The starting design is an 89-residue minibinder that lies against a helical surface of cytochrome c oxidase assembly factor 5 from core chlorophytes. All the structures and binding outcomes described here are computed, and none is measured.

Target sequence: MSKSCKGLLKELVKCLRESDCMKTEGKPISECAKEVPECQGLRNAYSACKRGQLDARSRLRGNKGY

Starting binder sequence: HEEAELRRMRHKRELRRMAEIALRMVRRFRRVLKRGANLSAAERRRHFDDIQTAVFIVQVSHAIYGIPPDAFMHFVEREFRDLRRLHNQ

Predicted complex (target, then binder):
């Protein structure tokens, strides 16, 4: 498991997929990403990780094929 | 002001690259399914789940960056929906 920002984003996606917003309310993941408080810590961690990558556009690991 | 614009442009480039990767994954697996490649049910599920994760990652990134999906992202989403229908047959 990589410690890259990609790993944090994958964890955020997992959190959102398991949320009531997606499972019970059936909302799109993009809408849930704005609203789900239990996943906010992961969202904040991802945002902080991306800020640490400033000027490091060569950090395109998230753009590499899954 | 100008710094914000540059950051938004960098995000748009990043989003486009991520969407292109997801689209390549969708198209590659579609070809695999149409050719009837010899994949176990578990392998098919794993590959489909990876692609769904890639699409979700782009969708979430749009939301986090505050950048609405563009026409290309909508195209990727349509291609993924078509793949899902084929996978669920």
């Amino acid at each position: 498991m990589s410690k890259s920002c990609k790993g944090l984003l994958k964890e955020l996606v997992k959190c959102l997929r398991e949320s009531d917003c997606m499972k019970t309310e059936g909302k799109p993941i993009s809408e849930c990403a704005k609203e789900v408080p239990e996943c906010q810590g992961l969202r904040n961690a991802y945002s902080a990780c991306k800020r640490g990558q400033l000027d490091a556009r060569s950090r395109l690991r998230g753009n590499k094929g899954y | 002001h100008e710094e914000a614009e540059l950051r938004r442009m960098r995000h748009k480039r990043e989003l486009r690259r991520m969407a292109e990767i997801a689209l390549r994954m969708v198209r590659r697996f579609r070809r695999v399914l149409k050719r009837g490649a010899n994949l176990s049910a578990a392998e098919r599920r794993r590959h489909f789940d990876d692609i769904q994760t890639a699409v979700f990652i782009v969708q979430v990134s749009h939301a986090i960056y505050g950048i609405p999906p563009d026409a290309f992202m909508h195209f990727v989403e349509r291609e993924f929906r078509d793949l899902r229908r084929l996978h669920n047959q």

The binder's second helix supplies most of the interface. Its F56 rests against target V13, R17, M22 and I29, and one turn further along, V60 sits among target L12, L16, I29 and A33. Around them, binder I57 meets target L9, Q59 lies against target I29, A63 contacts target S30 and K34, and I64 reaches target R43 and Y46. There are polar links as well: binder Q52 forms a hydrogen bond to target R17, and E14, on the binder's first helix, forms a salt bridge with target K50. Each design below is made from the running best, initially this starting design, and compared with it.

The first design carries Q52F, which puts an aromatic ring in place of the glutamine that hydrogen-bonds to target R17. The substitution is predicted to be severely damaging. No reliable bound arrangement emerges, so the ring's contacts are unknown. A phenylalanine side chain cannot reproduce the glutamine's hydrogen bond, and its bulk may also be hard to accommodate beside the arginine.

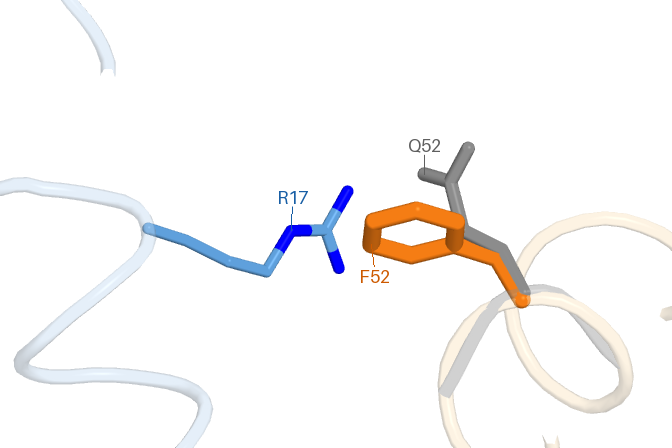
Q52F near target R17, with the variant overlaid on the earlier pose and, as in all close-ups, the old side chain gray, the new one orange and target residues blue. Dashes in these pictures mark polar contacts in a single prediction; the discussion ignores those that don't recur across predictions.

A54V enlarges an alanine on the second helix that has no consistent contact with the target. This is expected to reduce affinity. Again the binder cannot be placed with confidence, and contacts offer no explanation. Valine branches close to the backbone and suits a helix less well than alanine, so the cost may arise within the binder itself.

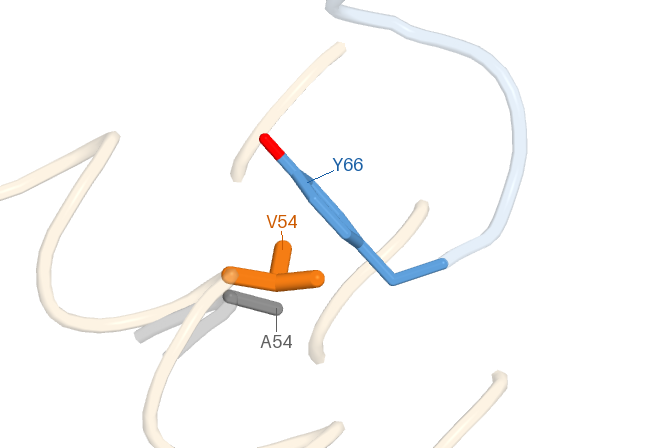
A54V and target Y66, with the variant overlaid on the earlier pose.

In S61L, leucine replaces a second-helix serine that only grazes target L9 and Y46. The change is computed to be favorable, and this design becomes the running best. L61 now packs against both residues, probably because its longer, nonpolar side chain fills space that serine leaves open. Nearby, binder E14 gains a hydrogen bond to target Y46, while binder I64 loses its contact with that tyrosine.

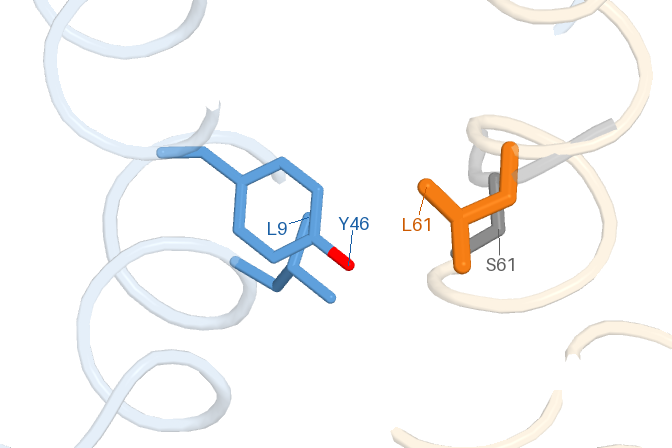
S61L with target L9 and Y46.

I57V trims one carbon from the isoleucine that lies against target L9. The prediction is neutral, and the running best keeps I57. Valine still reaches L9, although binder V60 loses its contact with target L16. The extra carbon of isoleucine appears to contribute little here.

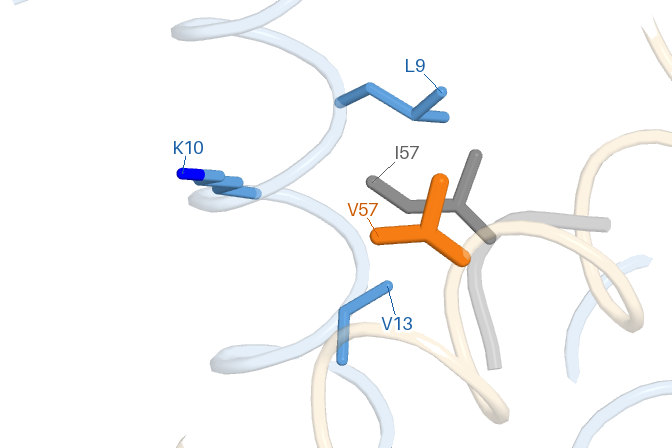
I57V with target L9, K10 and V13.

At the same position, I57S exchanges the isoleucine touching target L9 for a small polar residue. This substitution is expected to enhance affinity and is carried forward. Serine maintains the L9 contact, and the hydrogen bond from binder Q52 to target R17, seen in the starting design, returns. Since valine makes little difference, the benefit may require removing the branched hydrophobic group altogether, perhaps letting the helix settle more comfortably against the target.

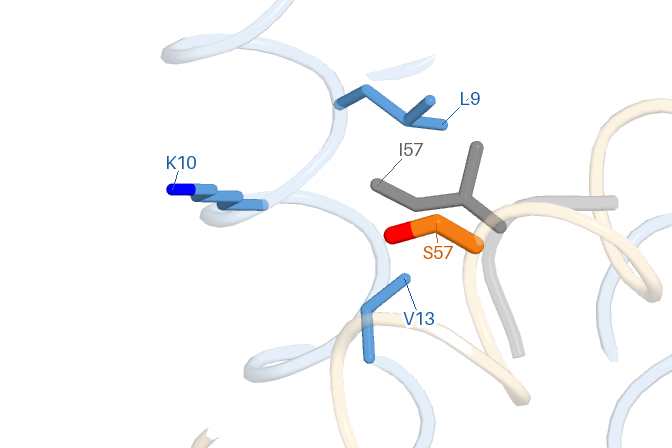
I57S with target L9, K10 and V13.

Further along the second helix, I64M replaces an isoleucine that now contacts target R43. Methionine is predicted to be advantageous and joins the running best. It also lies against R43, while binder A63 loses contact with target K34 and binder Y65 loses a hydrogen bond to target Y46. These changes do not explain the gain. One possibility is that a flexible, unbranched side chain fits better along the nonpolar stem of the arginine while also suiting the helix.

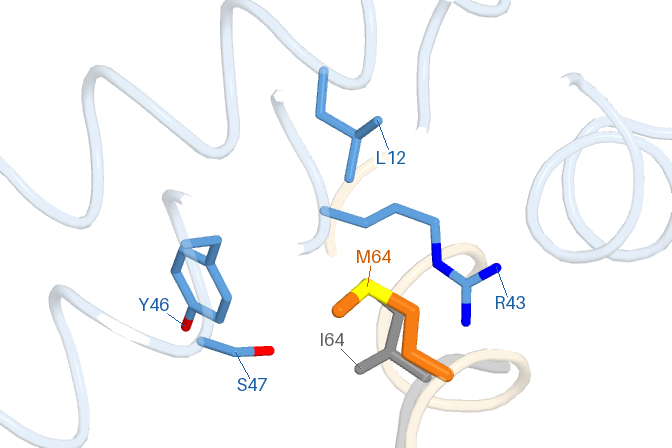
I64M with target L12, R43, Y46 and S47.

F56V puts a short, branched side chain where the phenylalanine ring spans target V13, R17 and I29. A large drop in affinity is expected. Valine reaches only V13, and binder Q59 also loses its hold on target I29. The likely reason is reach: a broad ring can cover residues on separate target helices, whereas valine leaves much of that surface bare.

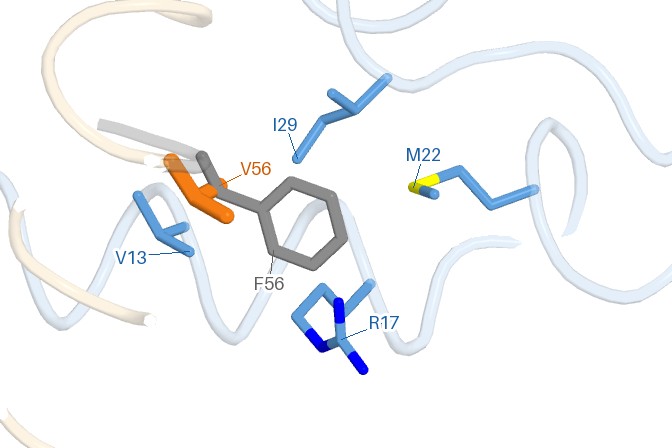
F56V with target V13, R17, M22 and I29.

The next design, V60Y, introduces tyrosine at the valine nestled among target L12, L16, I29 and A33. It is computed to be highly unfavorable. The binder shifts, and Y60 lies against target R43 and Y46 instead, hydrogen-bonding to the backbone of R43 and to target S47. Binder D49 gains a salt bridge with target R17 and binder T53 meets target V13, but the links from binder E14 to target Y46 and from binder M64 to target R43 are lost. Tyrosine is probably too large for the hydrophobic pocket, and the new polar contacts do not seem to compensate for leaving it.

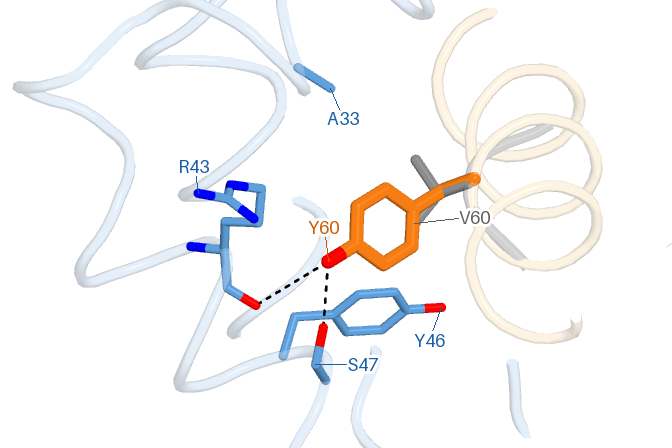
V60Y with target A33, R43, Y46 and S47, the earlier binder overlaid on the new pose.

On the first helix, E14S removes the glutamate that forms a hydrogen bond to target Y46 and a salt bridge with target K50. The substitution is predicted to be tolerated, with no clear gain, so E14 stays. Serine makes no lasting contact with the target. The glutamate's interactions may be worth little on balance, as often happens when charged groups must give up water in order to pair.

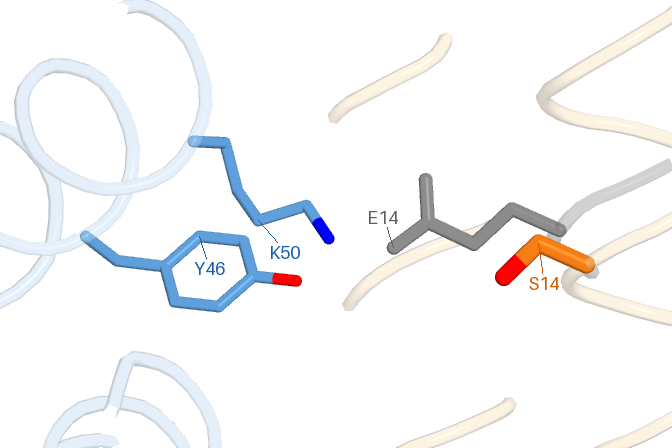
E14S with target Y46 and K50.

L61Y swaps the leucine lying against target L9 and Y46 for tyrosine. The predicted effect is deleterious, and leucine is retained. Y61 keeps the Y46 contact but trades L9 for target K50. Binder E14 now packs against K50 and loses its hydrogen bond to Y46, while binder M64 gains contact with Y46. Together with the serine result, this suggests that position 61 does best with a side chain that engages both L9 and Y46.

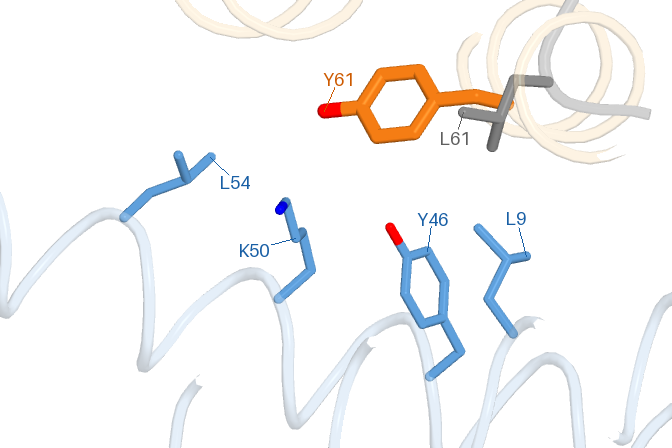
L61Y with target L9, Y46, K50 and L54.

E2S/I51V combines a substitution in the loop at the binder's N terminus with one on the second helix. Neither original residue touches the target consistently. The pair is predicted to be beneficial, and both pass into the running best. Neither S2 nor V51 makes a steady contact either, so the interface does not account for the result. An effect on the binder's own structure or charge is possible, but neither substitution can be credited alone.

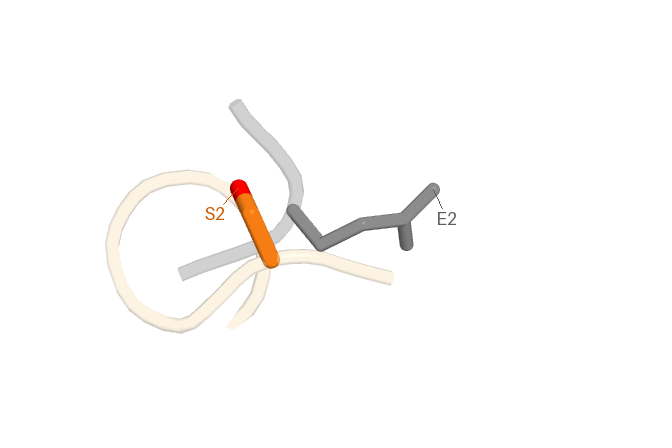
E2S, with no target residue near enough to be drawn.

Q52E/S57I gives a negative charge to the residue that hydrogen-bonds to target R17 and restores isoleucine where serine touches target L9. Affinity is expected to fall, and the pair is set aside. E52 forms a salt bridge with R17 and I57 contacts L9, but binder T53 loses its contact with target K10. The earlier preference for serine makes I57 a plausible contributor, although the two effects cannot be separated. A new salt bridge evidently does not guarantee a better prediction.

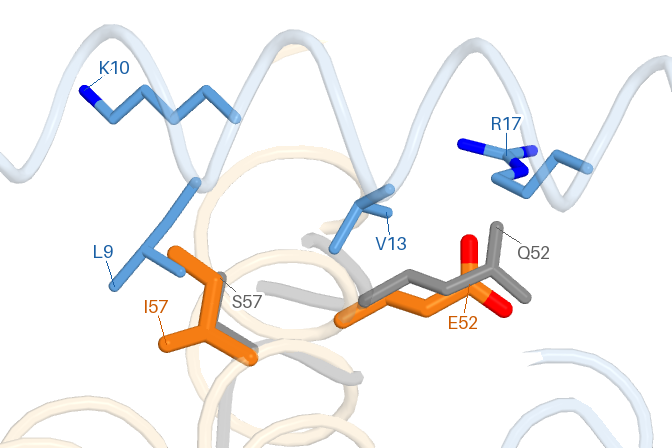
Q52E/S57I with target L9, K10, V13 and R17.

In S57I/M64Q, the serine beside target L9 again becomes isoleucine, and the methionine against target R43 becomes glutamine. This design is predicted to be strongly deleterious. I57 touches target L9 and V13, while Q64 hydrogen-bonds to target S47 in place of the packing against R43. Binder T53 again parts from target K10, which hints that bulk at position 57 disturbs the neighboring turn of helix. Losing nonpolar packing at position 64 may add to the cost, though its share is unknown.

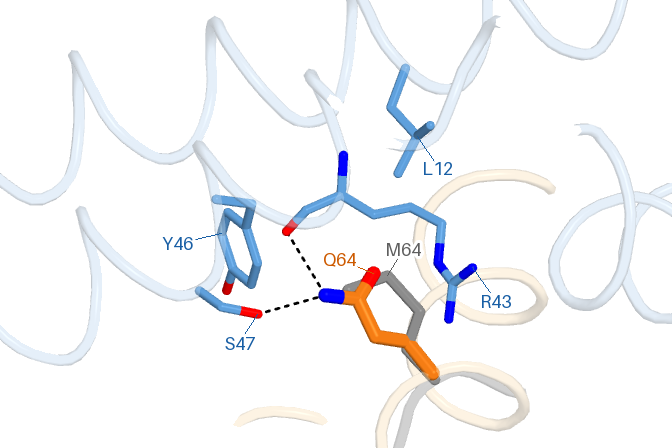
M64Q with target L12, R43, Y46 and S47.

E14K/F56R introduces positive charges at the glutamate linked to target Y46 and K50 and at the phenylalanine covering target V13, R17, M22 and I29. The combination is expected to reduce affinity sharply. K14 sits close to the like charge of target K50, and R56 retains only V13 and I29. Repulsion and lost aromatic packing could both contribute, and arginine seems a poor partner for a patch that already contains target R17.

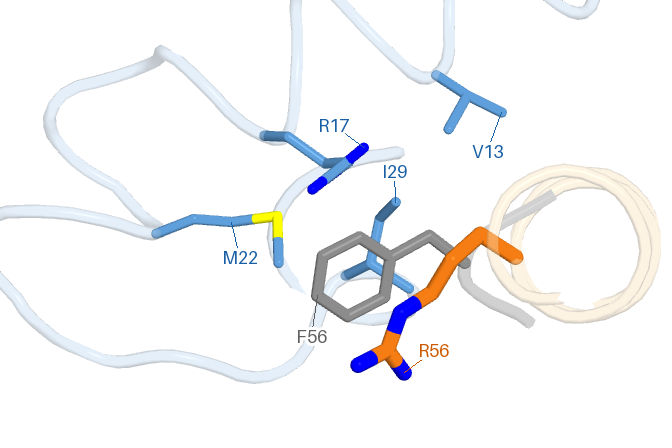
F56R with target V13, R17, M22 and I29.

F56I changes only the ring that contacts target V13, R17, M22 and I29, keeping the position hydrophobic. The result is computed to be very unfavorable. Isoleucine still reaches V13, R17 and I29 but misses M22. Valine also fares badly here, so hydrophobicity alone seems insufficient: the size and flat face of phenylalanine probably provide a fit that these branched side chains cannot match.

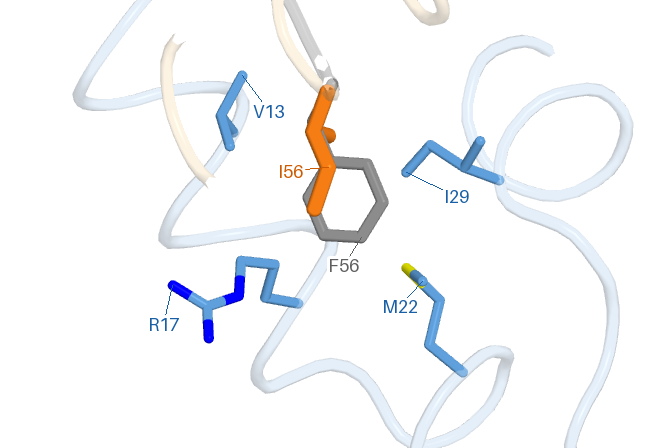
F56I with target V13, R17, M22 and I29.

Q59H/Y65F alters two second-helix residues, the glutamine resting on target I29 and a tyrosine that just brushes target Y46. Together they are predicted to be damaging, and neither is kept. H59 preserves the I29 contact, F65 has no persistent partner on the target, and binder E14 loses its hydrogen bond to Y46. Because E14S is tolerated, that lost bond is unlikely to be the whole explanation, and the responsible substitution remains unclear.

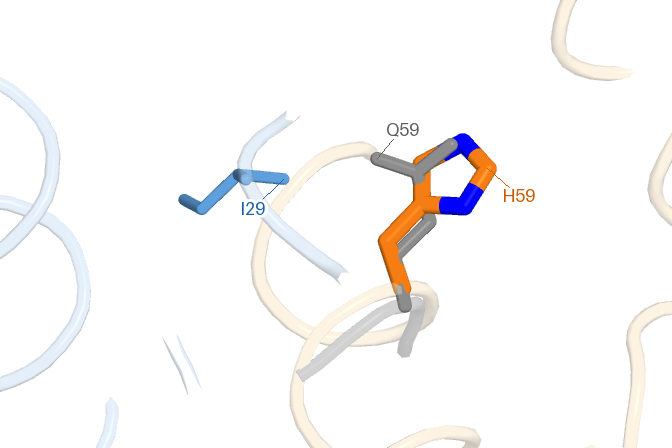
Q59H with target I29.

L61Y is now made in the background containing E2S/I51V, where the leucine still contacts target L9 and Y46. It is again computed to be unfavorable. As before, tyrosine lies against target Y46 and K50, binder M64 gains contact with Y46, and binder E14 packs against K50 while losing its hydrogen bond to Y46. The repetition supports the inference that these added contacts do not make up for leucine's fit against L9.

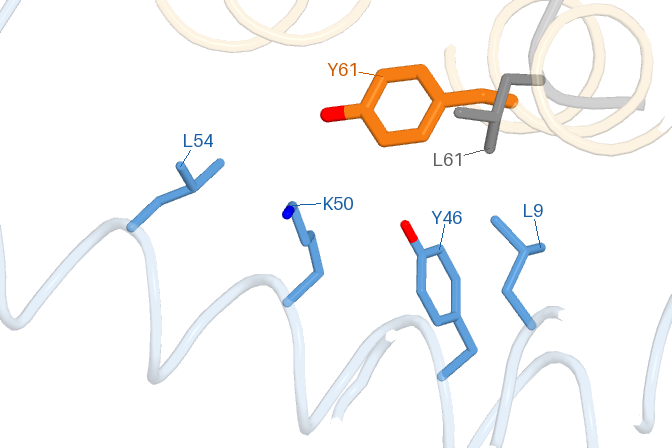
L61Y in the E2S/I51V background, with target L9, Y46, K50 and L54.

The best design overall is E2S/I51V/I57S/S61L/I64M. Its predicted affinity is much better than that of the starting design, and its interface is modelled with confidence.

Final binder sequence: HSEAELRRMRHKRELRRMAEIALRMVRRFRRVLKRGANLSAAERRRHFDDVQTAVFSVQVLHAMYGIPPDAFMHFVEREFRDLRRLHNQ

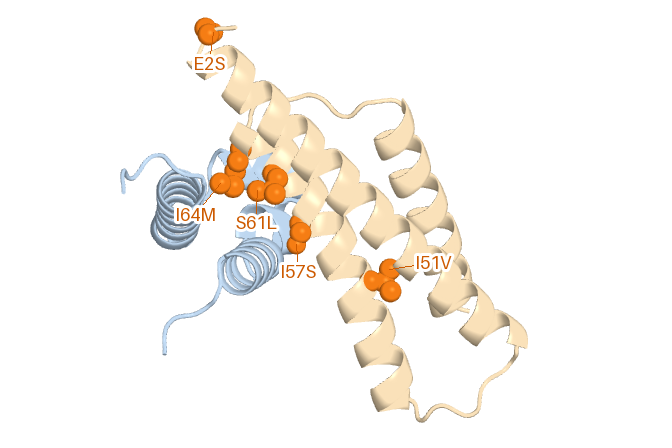
The final complex, with the target pale blue, the binder pale orange and the side chains that differ from the start as orange spheres.

Against this target, the predictions favor a helix with closely fitted nonpolar side chains at its center. Binder position 56 does best with phenylalanine spread across target V13, R17, M22 and I29, and position 60 with a compact valine among target L12, L16, I29 and A33. Leucine at binder position 61 bridges target L9 and Y46, flexible methionine at 64 suits target R43, and a small serine is preferred at 57, beside target L9.

Around this center, the favored design holds target R17 with binder Q52 and D49, while binder R10 contacts target L54, T53 contacts target K10, Q59 contacts target I29, and A63 contacts target S30 and K34. The salt bridge from binder E14 appears dispensable. The predictions argue against smaller aliphatic residues at binder position 56, tyrosine at 60 or 61, phenylalanine at 52 and valine at 54. They also caution against positive charges facing target R17 and K50 and against glutamine at binder position 64, although that evidence comes only from paired substitutions.